# Side-chain chemistry of a minibinder against protein p60

The site on protein p60 from Lactobacillaceae posed a mixed chemical problem. Nonpolar side chains from a helix and neighboring strands lay among lysines, an arginine and an aspartate, so a binder had to cover an oily surface while accommodating charges that prefer water.

Target sequence: MYGATGPYAFDCSGFTGYIYKKGASVSLPRTAQAQYNALDHVSYKNIKKGDLVFFGGSKASISHVGMYIGNGKMIDAQNRGVVREAVHAPWWHAVGYARVADAD

Starting minibinder, 79 residues: QKKKKKKKKKKEEKLFYKILEFLAKLVQSPDPEQRNLGKVTLTAIVVNMSDEEFEEVKDYLKPYYDELKKARRKEKEKQ

All structures and binding effects described here were predicted by computation, and none was measured. At the start, the binder's first helix lay against the target helix around Tyr20 and the loop bearing Lys48 and Lys49, while its second helix reached the target strands around Ile75 and Arg84. A script chose the swaps, and each variant was compared with the parent sequence, meaning the best design up to that point.

## 1. F16T, A44Y and I45M

These swaps were computed to be unfavorable. Binder Phe16 had rested against target Lys49, Gly50, Met67 and Ile69, and the smaller threonine gave up nearly all of that contact. Binder Tyr44 reached target Ile75, Val83 and Arg84, while Met45 traded target Ile69 for Met67. Losing the phenyl ring plausibly outweighed any gain.

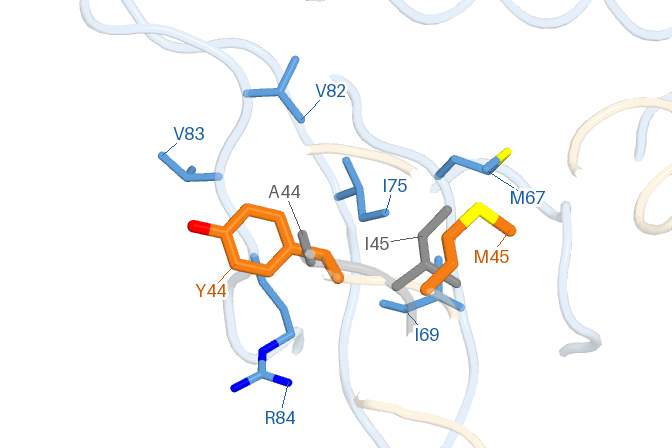
A44Y and I45M near target Met67, Ile75, Val83 and Arg84, with old side chains gray, new ones orange and target residues blue. Throughout, dashed lines are the polar contacts of just the one model drawn; the discussion ignores those that don't recur across predictions.

## 2. K18R, E33K and Q34E

This variant was predicted to be neutral, and the parent sequence stayed. Binder Arg18 only grazed target Ala24, where lysine had packed, while binder Lys33 and Glu34 met target Tyr8 and Pro7, respectively. These small shifts may have canceled or mattered little.

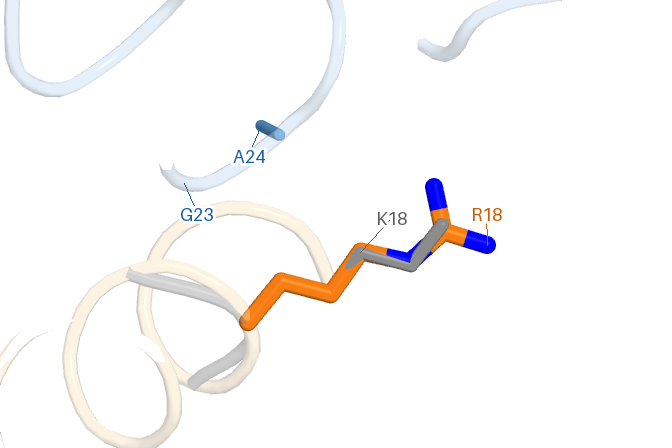
K18R beside target Gly23 and Ala24.

## 3. E13Y and A44L

The pair was predicted to be advantageous and entered the parent sequence. Binder Leu44, on the second helix, kept alanine's backbone hydrogen bond to target Arg84 and added packing against Val82, Val83 and Arg84. Leucine suits such a surface of valines and arginine methylenes. Binder Tyr13 gave up a hydrogen bond to the backbone of target Lys49 but lay against both Lys48 and Lys49. Either swap could have helped by burying nonpolar surface.

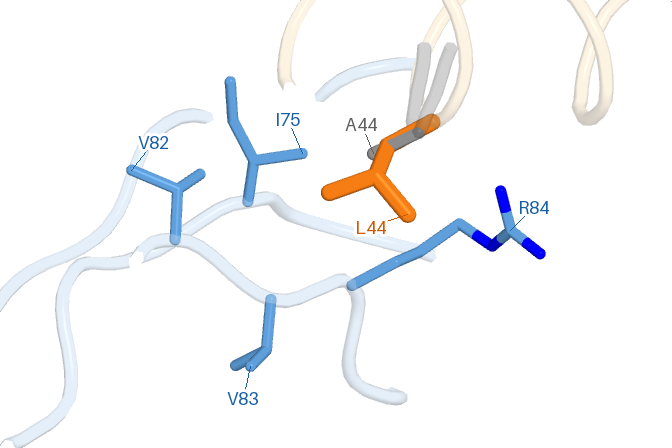
A44L among target Ile75, Val82, Val83 and Arg84.

## 4. Y13R and I19V

Together, these swaps were predicted to be damaging. Binder Arg13 put a positive charge near target Lys49, where tyrosine had packed. Shortening binder Ile19 to valine preserved contact with the target's own Ile19 and Tyr20 but lost its Gly23 and Met67. The salt bridge from binder Lys14 to target Asp102 also disappeared. Repulsion and looser packing were both plausible causes.

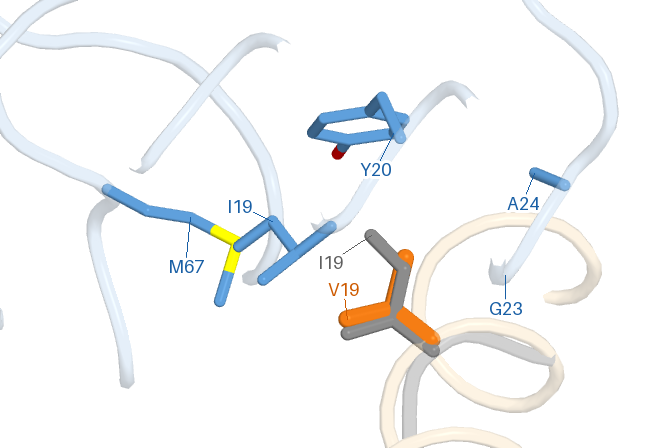
I19V facing target Ile19, Tyr20, Gly23 and Met67.

## 5. E12K and F22L

The computed effect was unfavorable. Binder Glu12 had formed a salt bridge with target Lys48, whereas Lys12 found no lasting partner. Binder Leu22 reached target Ile19 but left Tyr18, which phenylalanine had touched. Binder Lys14 also lost its salt bridge, so the cost could not be assigned to one contact.

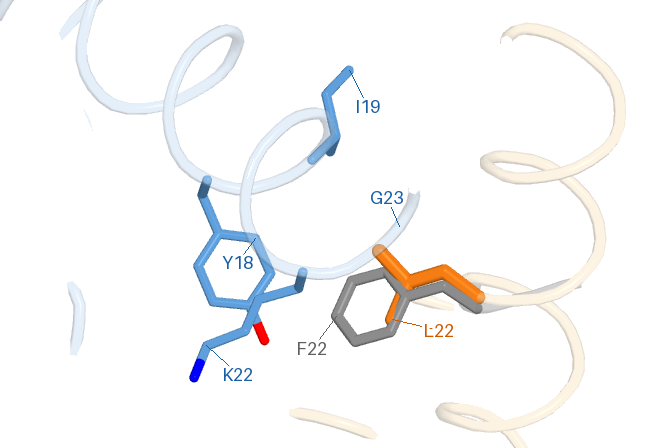
F22L beside target Tyr18, Ile19, Lys22 and Gly23.

## 6. K14G, I19K and F22N

This variant was predicted to be severely damaging. Its placement on the target was too uncertain to reveal new contacts. In the parent sequence, binder Lys14 paired with target Asp102, and binder Ile19 and Phe22 covered the target helix. Glycine tends to weaken helices, and burying lysine or asparagine costs hydration, so each swap could have contributed.

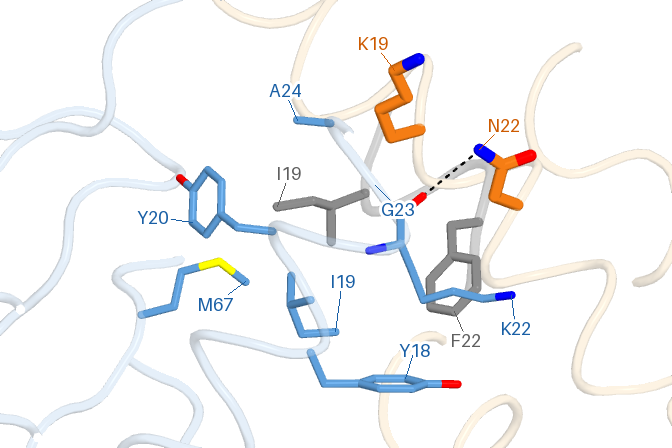
I19K and F22N with target Tyr18, Ile19, Tyr20 and Met67.

## 7. K18Y, L23Y and L44A

These changes were computed to be strongly unfavorable. Back at alanine, binder position 44 lost its packing against target Val82 and Val83 and its hydrogen bond to Arg84. Binder Tyr18 scarcely reached target Gly23, binder Tyr23 met target Ile19, and the salt bridge to target Asp102 vanished. The result supported a role for binder Leu44 without isolating it.

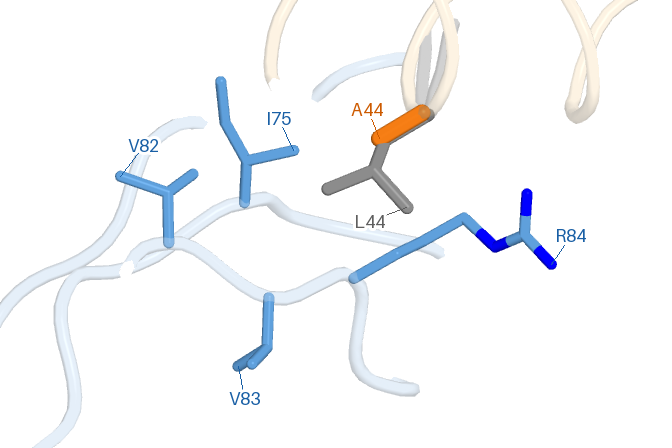
L44A opposite target Ile75, Val82, Val83 and Arg84.

## 8. E12K and Q34E

Both swaps together were predicted to be tolerated, without a gain, and were not kept. Binder Lys12 lost the salt bridge to target Lys48 but this time packed against it and made a backbone hydrogen bond. Binder position 34 stayed marginal. That salt bridge thus appeared replaceable, which shifted suspicion in variant 5 toward F22L.

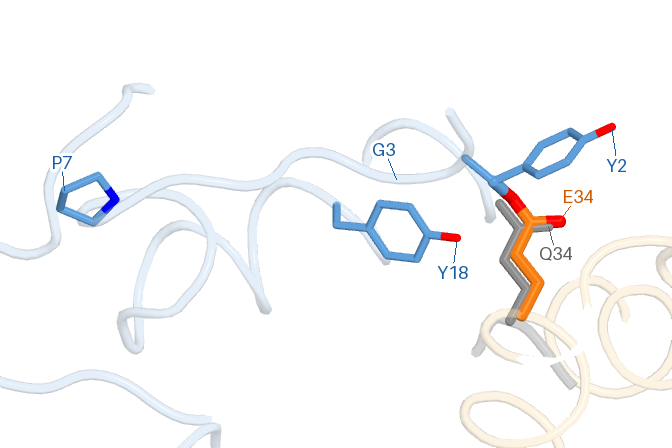
Q34E near target Pro7 and Tyr18.

## 9. D31W, E33F and Q34M

The computed result was essentially unchanged, so the parent sequence stood. In a binder loop, Trp31 lost the hydrogen bond that aspartate had made to target Tyr8. Binder Phe33 maintained packing against that ring, and binder Met34 settled against target Pro7 and Tyr18. Added nonpolar contact may simply have offset the polar loss.

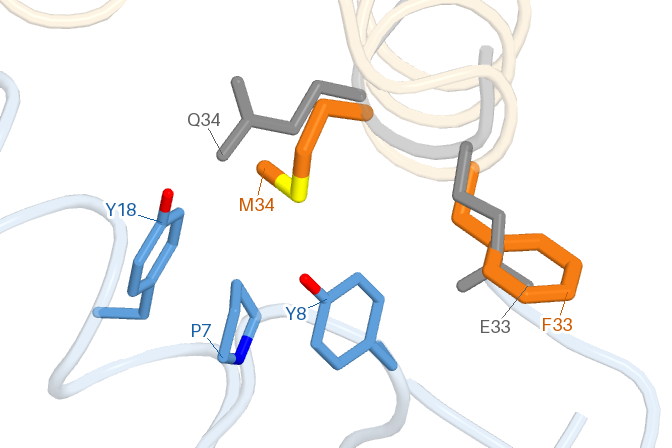
E33F and Q34M beside target Pro7, Tyr8 and Tyr18.

## 10. E12D, E33I and T43Q

This set was predicted to be neutral and was not adopted. Binder Asp12, though shorter than glutamate, still formed a salt bridge with target Lys48. Binder Ile33 lost touch with target Tyr8, and binder position 43 still only brushed target Arg84. The contact from position 33 therefore seemed dispensable.

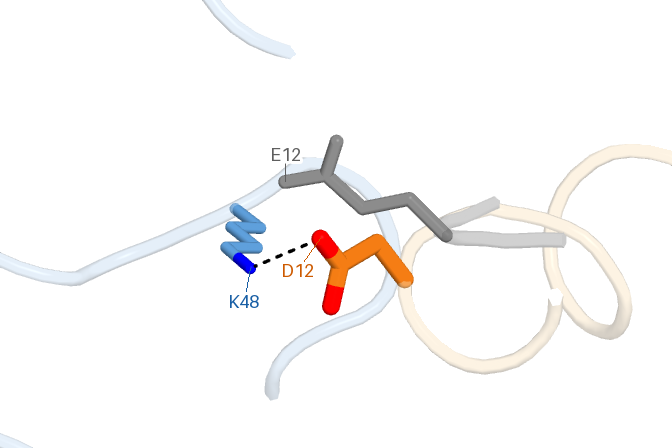
E12D next to target Lys48.

## 11. E12Y, K18S and E75F

The combination was computed to be favorable and became the parent sequence. Binder Tyr12 kept packing against target Lys48 and exchanged the salt bridge for a backbone hydrogen bond. An aromatic ring can cover a lysine's hydrocarbon stem, which may have helped. Binder Ser18 only skimmed target Gly23 and Ala24, as binder Phe75 did target Arg84, but neither swap could be excluded as a contributor.

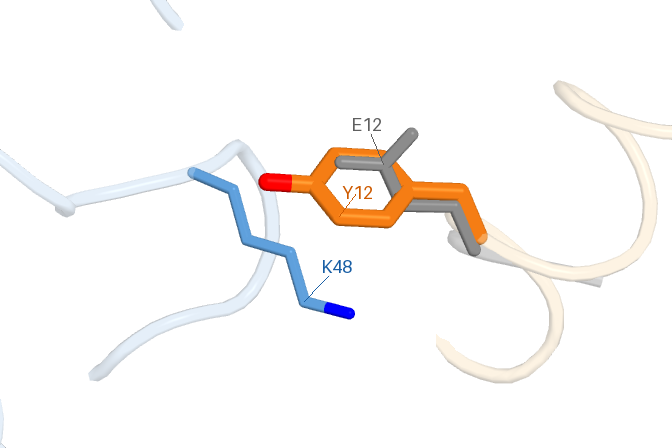
E12Y next to target Lys48.

## 12. S18R, V47S and Y65K

The predicted effect was damaging. Binder Arg18 gained a hydrogen bond to the backbone of target Ala24, binder Ser47 gained one to target Arg84, and binder position 65 remained off the interface. These contacts did not explain the outcome. In general, a new hydrogen bond need not help, because it replaces bonds to water.

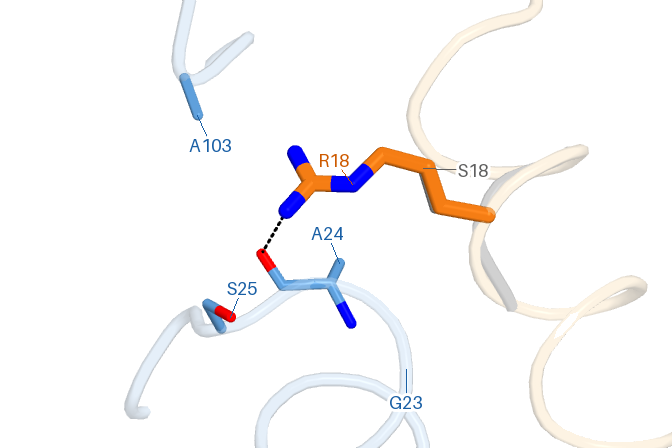
S18R near target Gly23, Ala24, Ser25 and Ala103.

## 13. F22Y, E33D and I45L

These conservative swaps were computed to be unfavorable. Each position kept its packing partners, and binder Tyr22 added a hydrogen bond to target Tyr18. Target Arg84 lost its hydrogen bond to the backbone of binder Leu44 but gained one to binder Asn48. No clear cause emerged, although subtle changes in fit were possible.

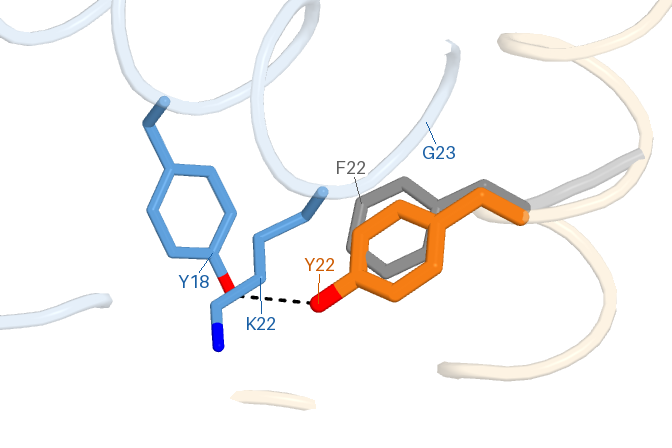
F22Y beside target Tyr18, Lys22 and Gly23.

## 14. Y12K, L15A and T41S

This variant was predicted to be damaging. Binder Leu15 had nestled among target Tyr20, Ala24, Val100 and Asp102, whereas alanine reached only Tyr20, probably leaving a gap. Binder Lys12 lost hold of target Lys48, and neighboring Tyr13 slipped off target Lys49. Binder position 41 made only glancing contact before and after.

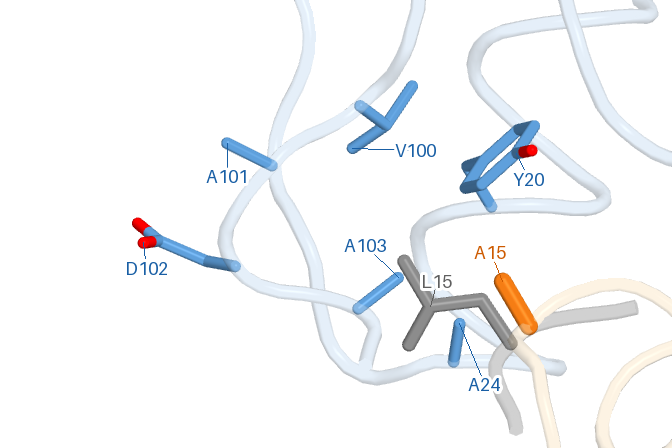
L15A among target Tyr20, Ala24, Val100 and Asp102.

## 15. F22L and E56L

The pair was computed to be highly unfavorable. Binder Leu22 again failed to reach target Tyr18, and binder Ile19 lost target Gly23. Binder position 56 made no stable contact in either form. The missing aromatic ring was the likelier cause, though E56L might have affected the binder's own fold.

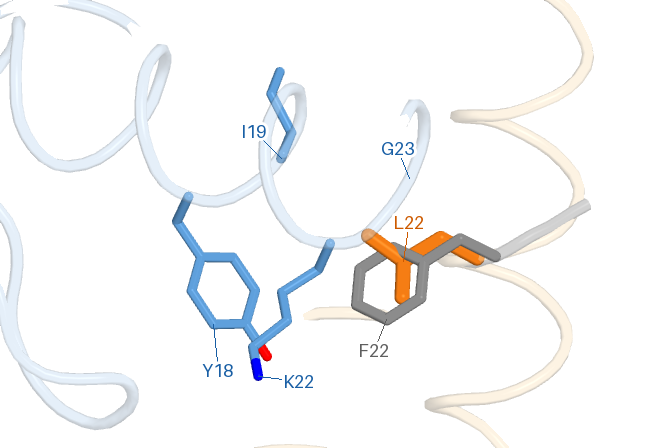
F22L facing target Tyr18, Ile19, Lys22 and Gly23.

## 16. S18R, F22L and T41S

A strongly damaging effect was predicted. Binder Arg18 packed against target Ala24 and binder Ser41 stayed marginal, while binder Leu22 traded target Tyr18 for Ile19. Binder Leu44 also lost its hydrogen bond to target Arg84. F22L had now fared poorly with different companions, strengthening the inference that this spot on the target helix favored a broad, flat ring.

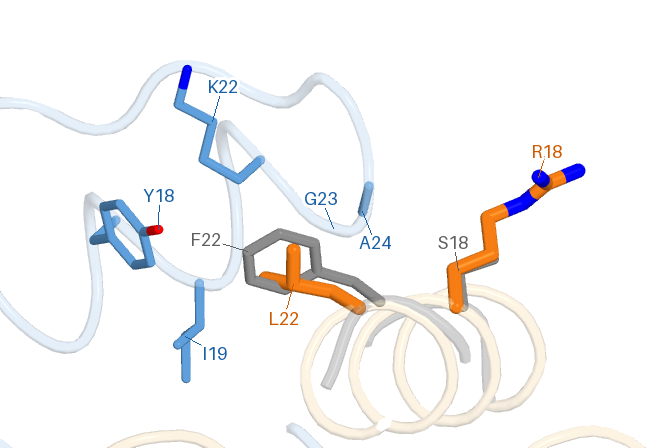
F22L and S18R along target Tyr18, Lys22, Gly23 and Ala24.

## The final design and what the target favored

Variant 11 was the best overall, carrying E12Y, E13Y, K18S, A44L and E75F. It was computed to be far more favorable than the start, and its interface was modelled with confidence.

Final sequence: QKKKKKKKKKKYYKLFYSILEFLAKLVQSPDPEQRNLGKVTLTLIVVNMSDEEFEEVKDYLKPYYDELKKARRKFKEKQ

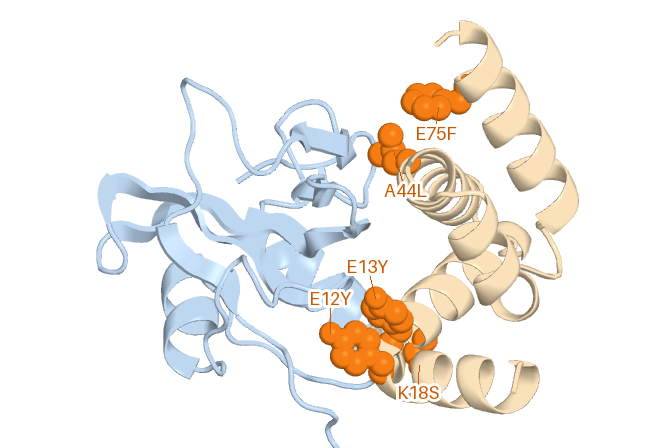
The whole final complex, with the target pale blue, the binder pale orange and side chains that differ from the start as orange spheres.

The predictions favored a well-filled nonpolar face on the binder's first helix: Leu15 by target Tyr20 and Val100, Phe16 and Ile19 by target Met67, and Phe22 against target Tyr18. On the second helix, they favored Leu44 over target Val82 to Arg84, with Ile45 beside target Ile69 and Ile75. Because swaps came in groups, these individual assignments remained inferences.

Around this core, the favored design laid binder Tyr12 against target Lys48 and binder Tyr13 against Lys48 and Lys49. It retained salt bridges from binder Lys14 to target Asp102 and from binder Glu53 to target Lys49, along with hydrogen bonds from binder Asn48 to the target backbone. Binder positions 33 and 34 appeared permissive.

The predictions argued against shrinking the core side chains or making them polar, replacing binder Phe22 with leucine, and placing a positive charge at binder position 13 beside target Lys49. They favored preserving close nonpolar packing over collecting extra hydrogen bonds.